# Antibody recognition of small nuclear ribonucleoprotein F

Small nuclear ribonucleoprotein F is a eukaryotic Sm protein of the spliceosome. The site considered here lay mostly on its strands and partly on adjoining loops, and the binder was an antibody Fv. All structures were predicted, and every effect on binding described below was calculated, not measured.

Target: MWLFPFLNGLTGKPVMVKLKWGMEYKGYLVSVDGYMNMQLANTEEYVDGALAGHLGEVLIRCNNVLYIRGVEEEEEDGEMRE

Starting Fv: VH: QVQLKQSDAELVKPGASVKISCKASGYTFTDYFLHWVKQKPEQGLDWIGYILPMNGVTKYNEKFKDKVTLTADKSSSTASMHLNSLTSEDSAVYFCKRTYAGEDYWGQGTTLTVSS VL: DILMTQSHKFMSTSVGDRVSITCKASQDVSLGLAWYQQKPGRSPKVLIYSASRRHTGVPDRFTGSGSGTDFTLTISNVQSEDLTDYFCQQDYSFPYTFGVGTKLELK

Predicted starting complex, target first:
């Protein structure tokens, strides 16, 4: 699976981004640039699986990313935050 | 140092349109969301929406969707807010702000007065 | 839309006192709560984000607490420059919404 087409398919959707030093960010993927840097909205910060903070808008540099996945679980009425 | 410089105060007649600009400096314009906020003295603050200059994506408060259009010009590092069909209810101070990871920087505000 | 309620429009205090300003959300906003200070004729200034995280350069006397629906901004050892307006904002869910503010006045 090619990473770049996968990321473009997630634009406009909630994602979970795991950073190389263990932090995770859950947010709404608004933009992916040509270097695979990502801009997220409504971003929450998780440490060891526990909610640690609310950062809102963030830019995540590709070189800090361990992995990214879509978040499509419908635990909250099946609607994404806007 | 991050600066957001807004256009000068406007006095306009009902029914007209206006553009309020916000010129950014001291940072990479395309890397950050720009938000717009309306402030009326006795009615508080309303979030209008954001634009992401990297790709022009916008999100609007439904309250302003038919009133406001947000744009961004990468070549001049300038975001703009267009307001149409002005009424006295549009008289306010309008702010742009840059938000990043919970921290933000605000423009100085632009006072719009709609008067007959 | 999530209504942000600040129950006191005005609060009186004295220099050196401790004061707490409250903000209640009509729905759960988790940690998505910021506190702003605004002096007359000036742009708002963020004091606290993520409910309890102090923005760079904000004095230690400003403390944010709470999560979910009930939030508090506490100002210890109030200074004369603190006698101005404070309002909360949720940035958890669109549209983002603000409280109407609390003016802190000299007793």
């Amino acid at each position: 699976m090619w990473l770049f087409p996968f990321l473009n398919g997630l634009t406009g959707k909630p994602v979970m981004v795991k950073l190389k030093w263990g932090m995770e960010y859950k947010g709404y993927l608004v933009s992916v640039d040509g270097y695979m840097n990502m801009q997220l909205a409504n971003t929450e910060e998780y440490v060891d699986g526990a909610l640690a903070g609310h950062l809102g808008e963030v830019l995540i540099r590709c070189n800090n990313v361990l992995y990214i996945r879509g978040v499509e679980e419908e635990e909250e009425d099946g609607e994404m935050r806007e | 140092q991050v600066q957001l410089k807004q256009s000068d105060a406007e006095l306009v007649k009902p029914g007209a349109s206006v553009k309020i600009s916000c010129k950014a400096s001291g940072y990479t314009f395309t890397d950050y969301f720009l938000h717009w906020v309306k402030q009326k003295p006795e009615q508080g603050l309303d979030w209008i929406g954001y634009i992401l200059p990297m790709n022009g994506v916008t999100k609007y408060n439904e309250k302003f969707k038919d009133k406001v259009t947000l744009t961004a010009d990468k070549s001049s590092s300038t975001a703009s807010m267009h307001l149409n069909s002005l009424t006295s209810e549009d008289s306010a101070v309008y702010f742009c702000k840059r938000t990043y990871a919970g921290e933000d920087y605000w423009g100085q505000g632009t006072t719009l007065t709609v008067s007959s | 839309d999530i209504l942000m309620t600040q129950s006191h429009k005005f609060m009186s205090t004295s220099v050196g006192d401790r004061v707490s300003i409250t903000c209640k959300a009509s729905q759960d906003v988790s940690l998505g709560l910021a506190w702003y200070q605004q002096k007359p004729g000036r742009s708002p200034k963020v004091l606290i984000y993520s409910a309890s995280r102090r923005h760079t350069g904000v004095p230690d006397r400003f403390t944010g607490s709470g999560s979910g629906t009930d939030f508090t901004l506490t100002i210890s050892n109030v200074q004369s420059e603190d006698l101005t307006d404070y309002f909360c904002q949720q940035d958890y869910s669109f549209p983002y919404t603000f409280g109407v503010g609390t003016k802190l006045e000299l007793k």

Binder residues are marked HC (heavy chain) or LC (light chain), and unmarked residues belong to the target. Numbering is sequential along each chain and follows no antibody scheme.

## 1. LC F94->L

In the starting Fv, the first lead, LC F94 in CDR-L3 rested against N42. Replacing it with leucine left the modelled interface essentially unchanged, and the mutation was not kept. Leucine made no lasting contact, suggesting that the ring had contributed little.

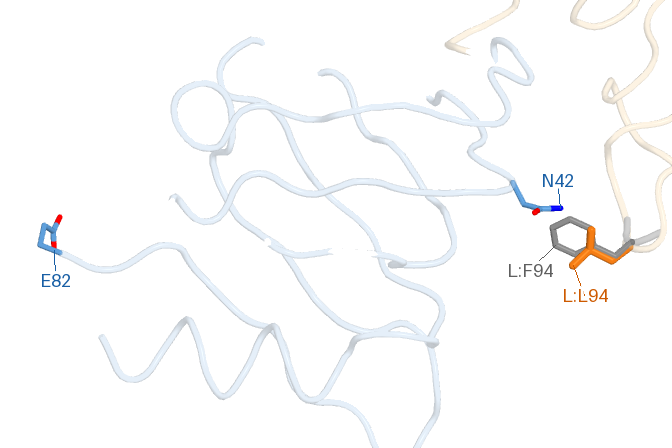
LC F94->L beside target N42 and E82, with the old side chain gray, the new one orange and target residues blue. These views use one predicted model apiece and draw its polar contacts as dashes; a bond that most other predictions lack is treated as absent in the text.

## 2. HC L52->Y and LC Y92->L

HC L52 in CDR-H2 lay against V30 and Q39, while LC Y92 in CDR-L3 hydrogen-bonded to N42 through its backbone. With both mutated, the modelled interface deteriorated, and the pair was dropped. The tyrosine additionally reached S31 and the leucine E44, but HC T30 and HC D31 lost their backbone hydrogen bonds to Q39. The bulky ring may have displaced neighbouring CDR-H1.

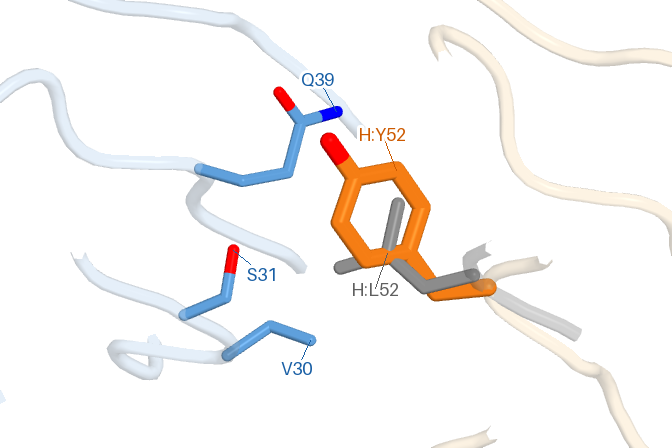
HC L52->Y with target V30, S31 and Q39.

## 3. HC L52->V

The same leucine, touching V30 and Q39, was shortened to valine. The modelled interface improved, making this design the current lead. Valine retained only V30, while HC F33 shifted from L40 to Q39 and HC M54 met D33. A compact side chain probably let its neighbours settle, consistent with the poorer result in the tyrosine design.

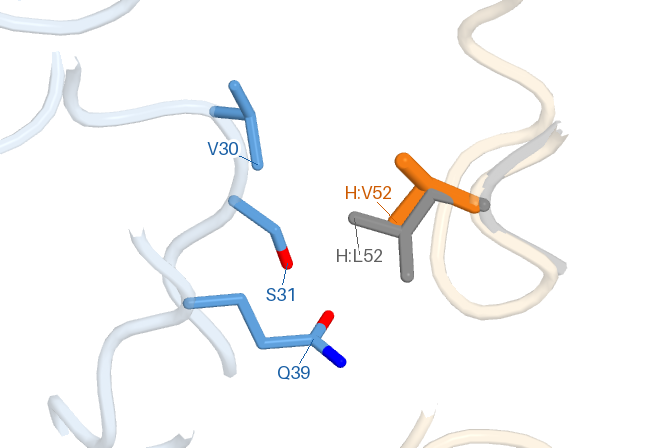
HC L52->V with target V30, S31 and Q39.

## 4. HC Y32->K and LC L31->D

HC Y32 in CDR-H1 grazed Q39, and LC L31 in CDR-L1 covered L51 and G53. Charging both positions made the modelled interface deteriorate sharply, and the design was discarded. No reliable pose emerged, so contacts could not explain the result. Aspartate would be a poor partner for a nonpolar patch, but the lysine could also have been responsible.

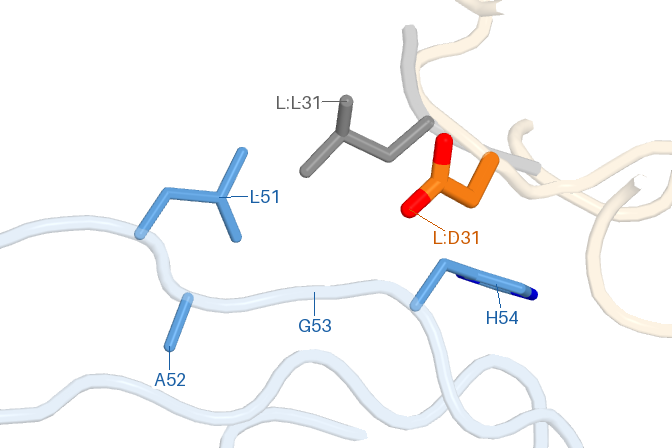
LC L31->D with target L51, A52, G53 and H54.

## 5. HC Y100->L

HC Y100 in CDR-H3 lay across V58 and L59 and hydrogen-bonded to the L59 backbone. With leucine there, the modelled interface held level, and the current lead stood. Leucine preserved the nonpolar contacts without the hydrogen bond, so the aromatic side chain appeared dispensable.

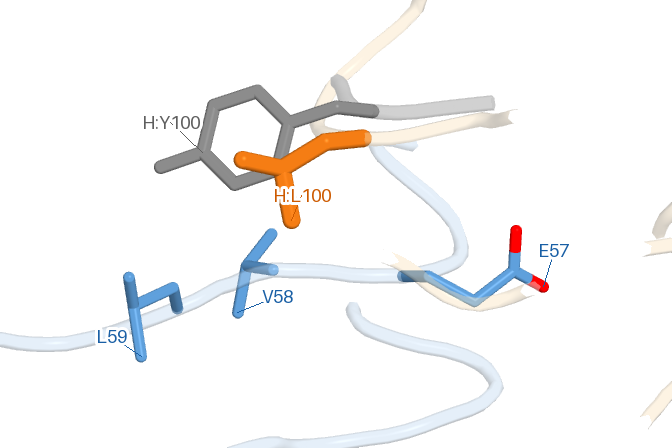
HC Y100->L with target E57, V58 and L59, the old binder superimposed on the new pose.

## 6. HC Y32->F and HC Y100->N

This design changed the tyrosine skimming Q39 and the one engaging V58 and L59. Together the mutations improved the modelled interface, and both entered the current lead. HC F32 leaned on L59, HC N100 kept a hydrogen bond to the L59 backbone, and HC H35 reached E57, although HC T30 lost its bond to Q39. The pair plausibly divided the nonpolar and polar work at L59, but neither was tested alone.

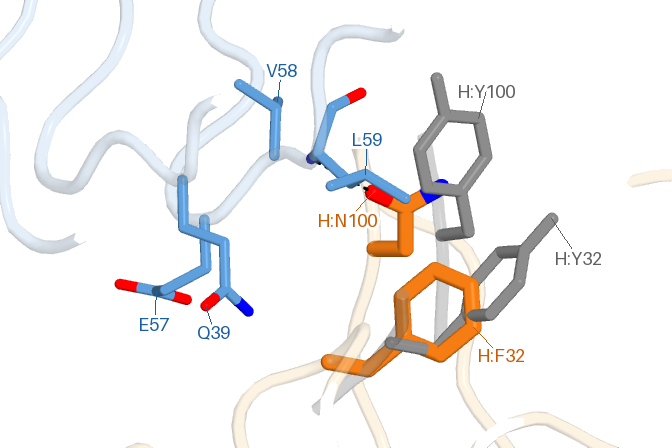
HC Y100->N and HC Y32->F with target Q39, E57, V58 and L59.

## 7. HC G102->R and LC Q27->S

HC G102 in CDR-H3 only brushed L55 in the current lead, and LC Q27 in CDR-L1 had no persistent partner. The modelled interface deteriorated on mutating them, so neither change was retained. Neither new residue engaged the target, and HC F32 and HC N100 lost their hold on L59. Arginine may have distorted a loop that depended on glycine's small size or flexibility.

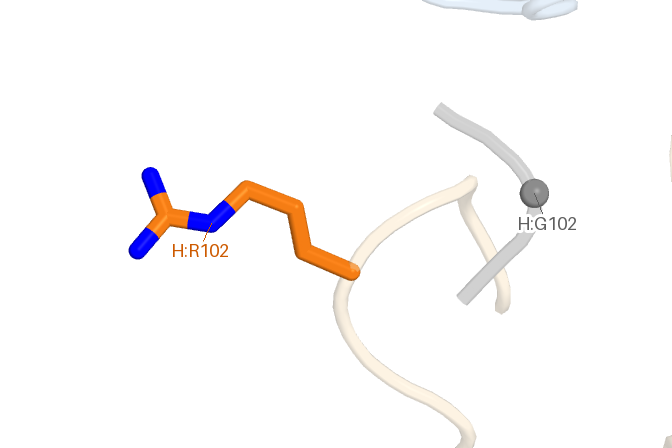
HC G102->R, the old binder superimposed on the new pose, with no target residue near enough to draw.

## 8. LC D91->S and LC F94->L

In CDR-L3, LC D91 hydrogen-bonded to H54 through both backbone and side chain, while LC F94 now only skimmed N42. The modelled interface was about as good after these mutations as before, and they were set aside. Serine kept just the backbone bond, and leucine again found no partner. The carboxylate therefore seemed unnecessary.

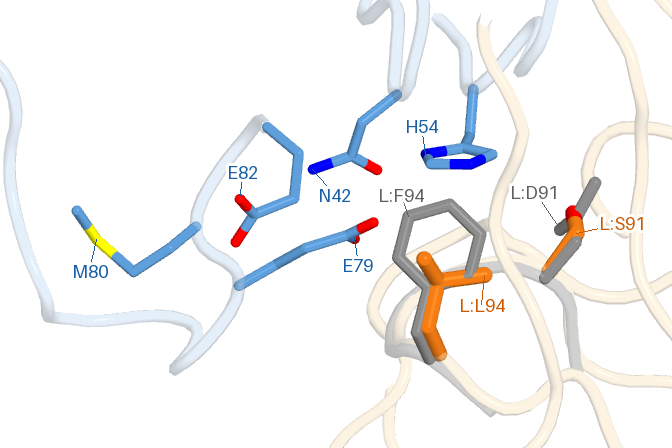
LC D91->S and LC F94->L with target N42, H54, E79, M80 and E82.

## 9. LC Y92->K

LC Y92, whose backbone bonded to N42, became lysine. No appreciable change in the modelled interface followed, and the current lead remained. Lysine preserved that bond and formed a salt bridge with E44, while HC F32 slipped off L59. An exposed ion pair may barely repay the cost of shedding water.

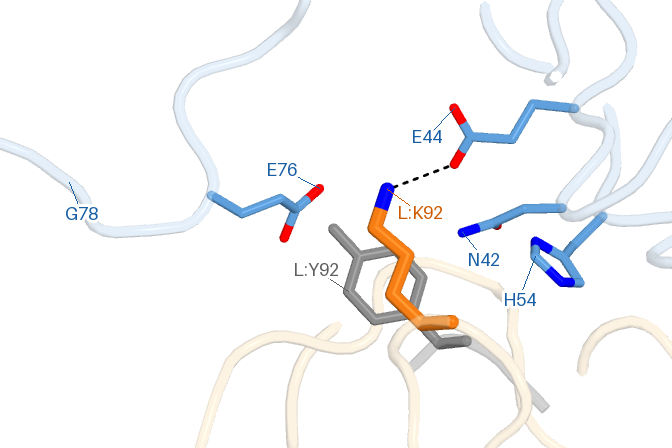
LC Y92->K with target N42, E44, H54, E76 and G78.

## 10. LC L31->I and LC S93->V

LC L31 sat against L51 and G53, whereas LC S93 in CDR-L3 made no stable contact. The two β-branched replacements caused the modelled interface to deteriorate and were abandoned. Isoleucine touched the same residues and valine touched none, so the contacts left the decline unexplained.

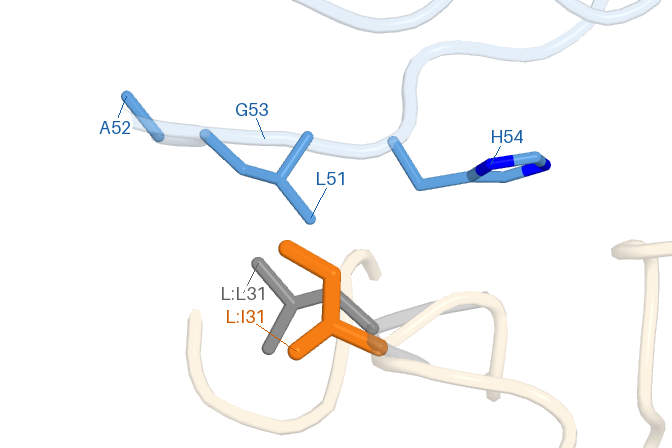
LC L31->I with target L51, A52, G53 and H54.

## 11. HC M54->Q and HC N100->I

HC M54 in CDR-H2 contacted S31 and D33, and HC N100 bonded to the L59 backbone. Here the modelled interface deteriorated, leaving the current lead in place. Glutamine kept only S31, isoleucine traded the hydrogen bond for contact with V58, and HC F32 left L59. Leucine had earlier forgone that bond without penalty, so isoleucine's shape, the shift of HC F32 or the loss of methionine may have mattered more.

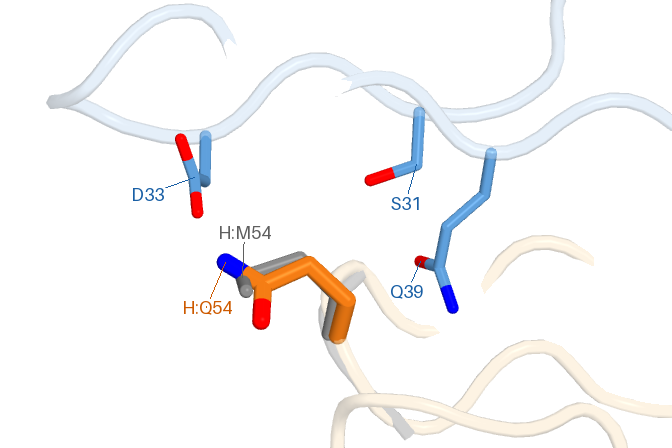
HC M54->Q with target S31, D33 and Q39.

## 12. HC D104->E and LC D91->T

HC D104 in CDR-H3 had no regular contact with the target, while LC D91 bonded to H54. The modelled interface improved with this pair, which was carried into the current lead. Threonine kept the backbone bond to H54 and glutamate remained out of contact, but HC T99 gained a hydrogen bond to E57. Since serine had also kept the H54 bond without a gain, an indirect adjustment of CDR-H3 seemed plausible, arising from either mutation or both.

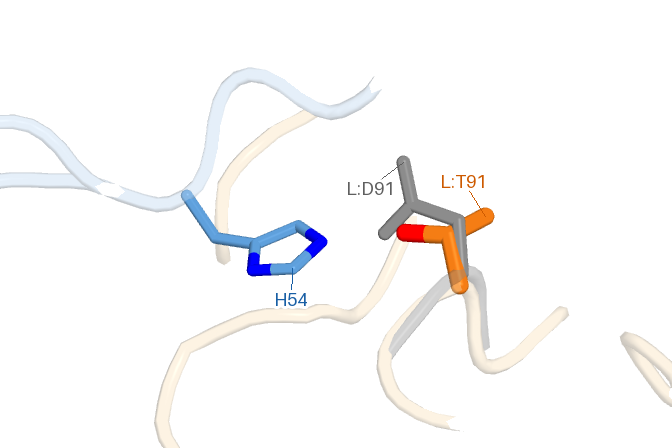
LC D91->T with target H54.

## 13. HC G102->A and LC Y49->L

HC G102 now formed a backbone-to-backbone hydrogen bond with L55, which the framework residue LC Y49 touched lightly. The modelled interface deteriorated severely, and both mutations were rejected. Neither replacement held L55, and contacts with L40, E57 and L59 were lost elsewhere. Taken with the arginine design, this suggested little tolerance for a side chain at HC 102, although both tests included a second mutation.

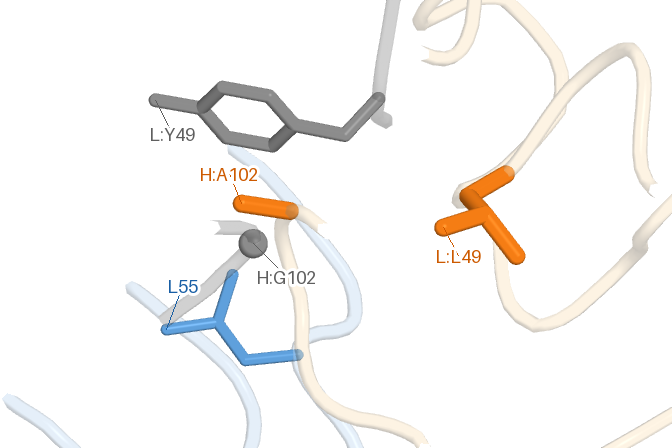
HC G102->A and LC Y49->L with target L55.

## 14. HC D31->N and HC F33->L

In CDR-H1, HC D31 formed a salt bridge with R61, touched L59 and bonded to Q39 through its backbone. HC F33 spanned V30, L40, A41 and E57. A steep deterioration of the modelled interface followed, and the pair was not adopted. Asparagine lost the salt bridge, leucine reached only Q39 and E57, and HC G102 let go of L55. Both the missing charge and the reduced nonpolar cover were likely costs.

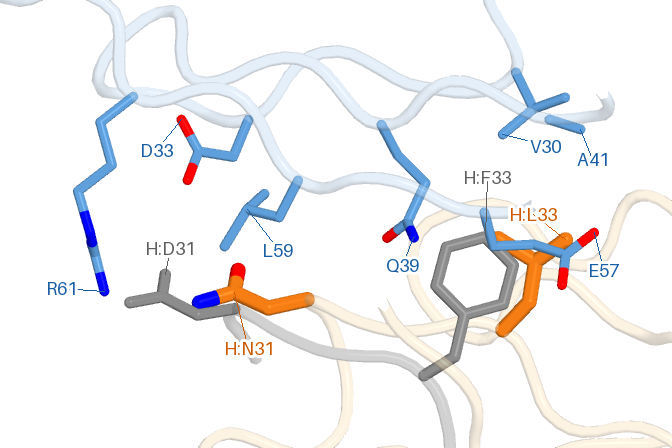
HC F33->L and HC D31->N with target V30, D33, Q39, A41, E57, L59 and R61.

## 15. HC N55->M and LC L31->E

HC N55 in CDR-H2 hydrogen-bonded to the V30 backbone, and LC L31 covered L51 and G53. The modelled interface deteriorated markedly, so the current lead was kept. Methionine lost the bond and lay against S31, while glutamate merely brushed A52, G53 and H54. HC D31 also came close to the like-charged D33. Each mutation plausibly mismatched its surroundings, one removing a polar partner and the other a nonpolar one.

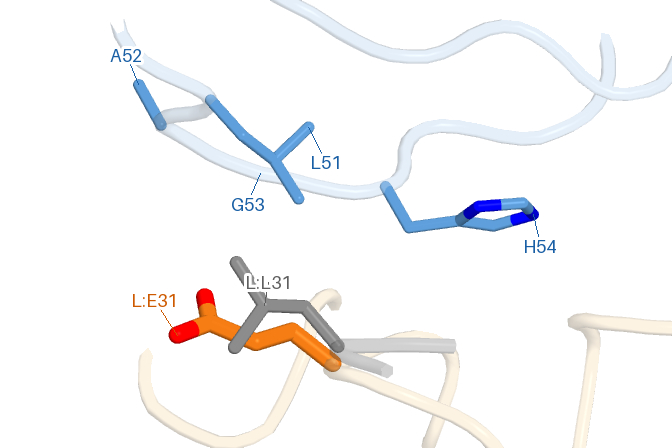
LC L31->E with target L51, A52, G53 and H54.

## 16. LC G32->E and LC Y92->F

LC G32 in CDR-L1 grazed H54, and LC Y92 by now only skirted N42, E44 and H54. These mutations made the modelled interface deteriorate greatly and were left out. Glutamate bonded to H54 and paired with R81 in the target's tail, which phenylalanine also contacted. However, LC L31 lost L51, HC F33 lost L40 and HC H35 lost its packing against E57. New contacts with a probably mobile tail apparently could not offset the disturbed core.

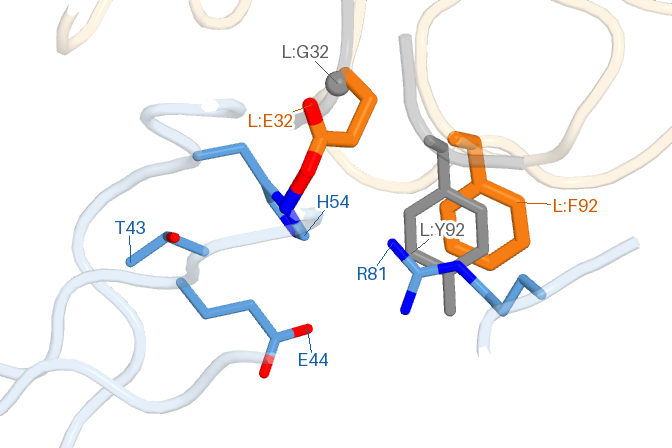
LC Y92->F and LC G32->E with target T43, E44, H54 and R81.

## The final lead and what the target favored

Design 12 was the best overall, carrying HC Y32->F, HC L52->V, HC Y100->N, HC D104->E and LC D91->T. Its modelled interface was confidently predicted and much improved over the start.

Final Fv: VH: QVQLKQSDAELVKPGASVKISCKASGYTFTDFFLHWVKQKPEQGLDWIGYIVPMNGVTKYNEKFKDKVTLTADKSSSTASMHLNSLTSEDSAVYFCKRTNAGEEYWGQGTTLTVSS VL: DILMTQSHKFMSTSVGDRVSITCKASQDVSLGLAWYQQKPGRSPKVLIYSASRRHTGVPDRFTGSGSGTDFTLTISNVQSEDLTDYFCQQTYSFPYTFGVGTKLELK

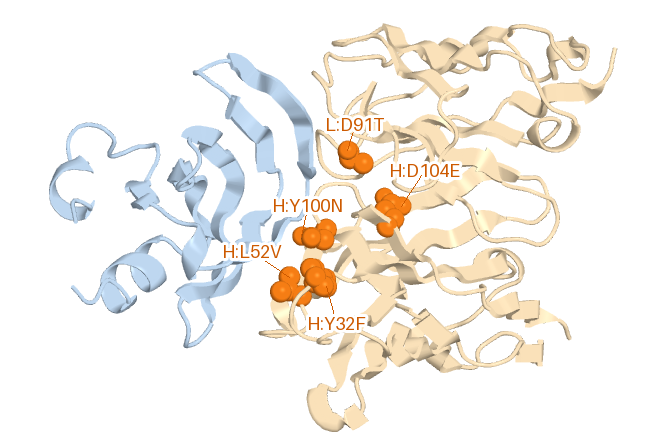
The final complex, with the target pale blue, the binder pale orange and side chains that differ from the start as orange spheres.

The predictions favored nonpolar cover of the exposed strands: an aromatic HC F33 over V30, L40 and A41, a compact HC V52 against V30, HC F32 on L59, and LC L31 on L51 and G53. Only the valine's benefit was shown in isolation.

The favored polar contacts often involved the target's backbone, with HC N55 bonding to V30, HC N100 to L59, HC A101 to E57 and HC G102 to L55. HC H35, HC T99 and LC Y96 surrounded the E57 side chain. An acidic HC D31 matched R61 and a basic LC R53 matched E45, while LC 91 reached H54 through its backbone and needed no charge.

Designs fared worse in the predictions when they placed bulk at HC 52, replaced glycine at HC 102 or LC 32, put an acid at LC 31, or stripped the chemistry of HC D31, HC F33 or HC N55, though each such change had a companion mutation. Extra contacts at the rim, with E44 or the tail, brought no predicted gain.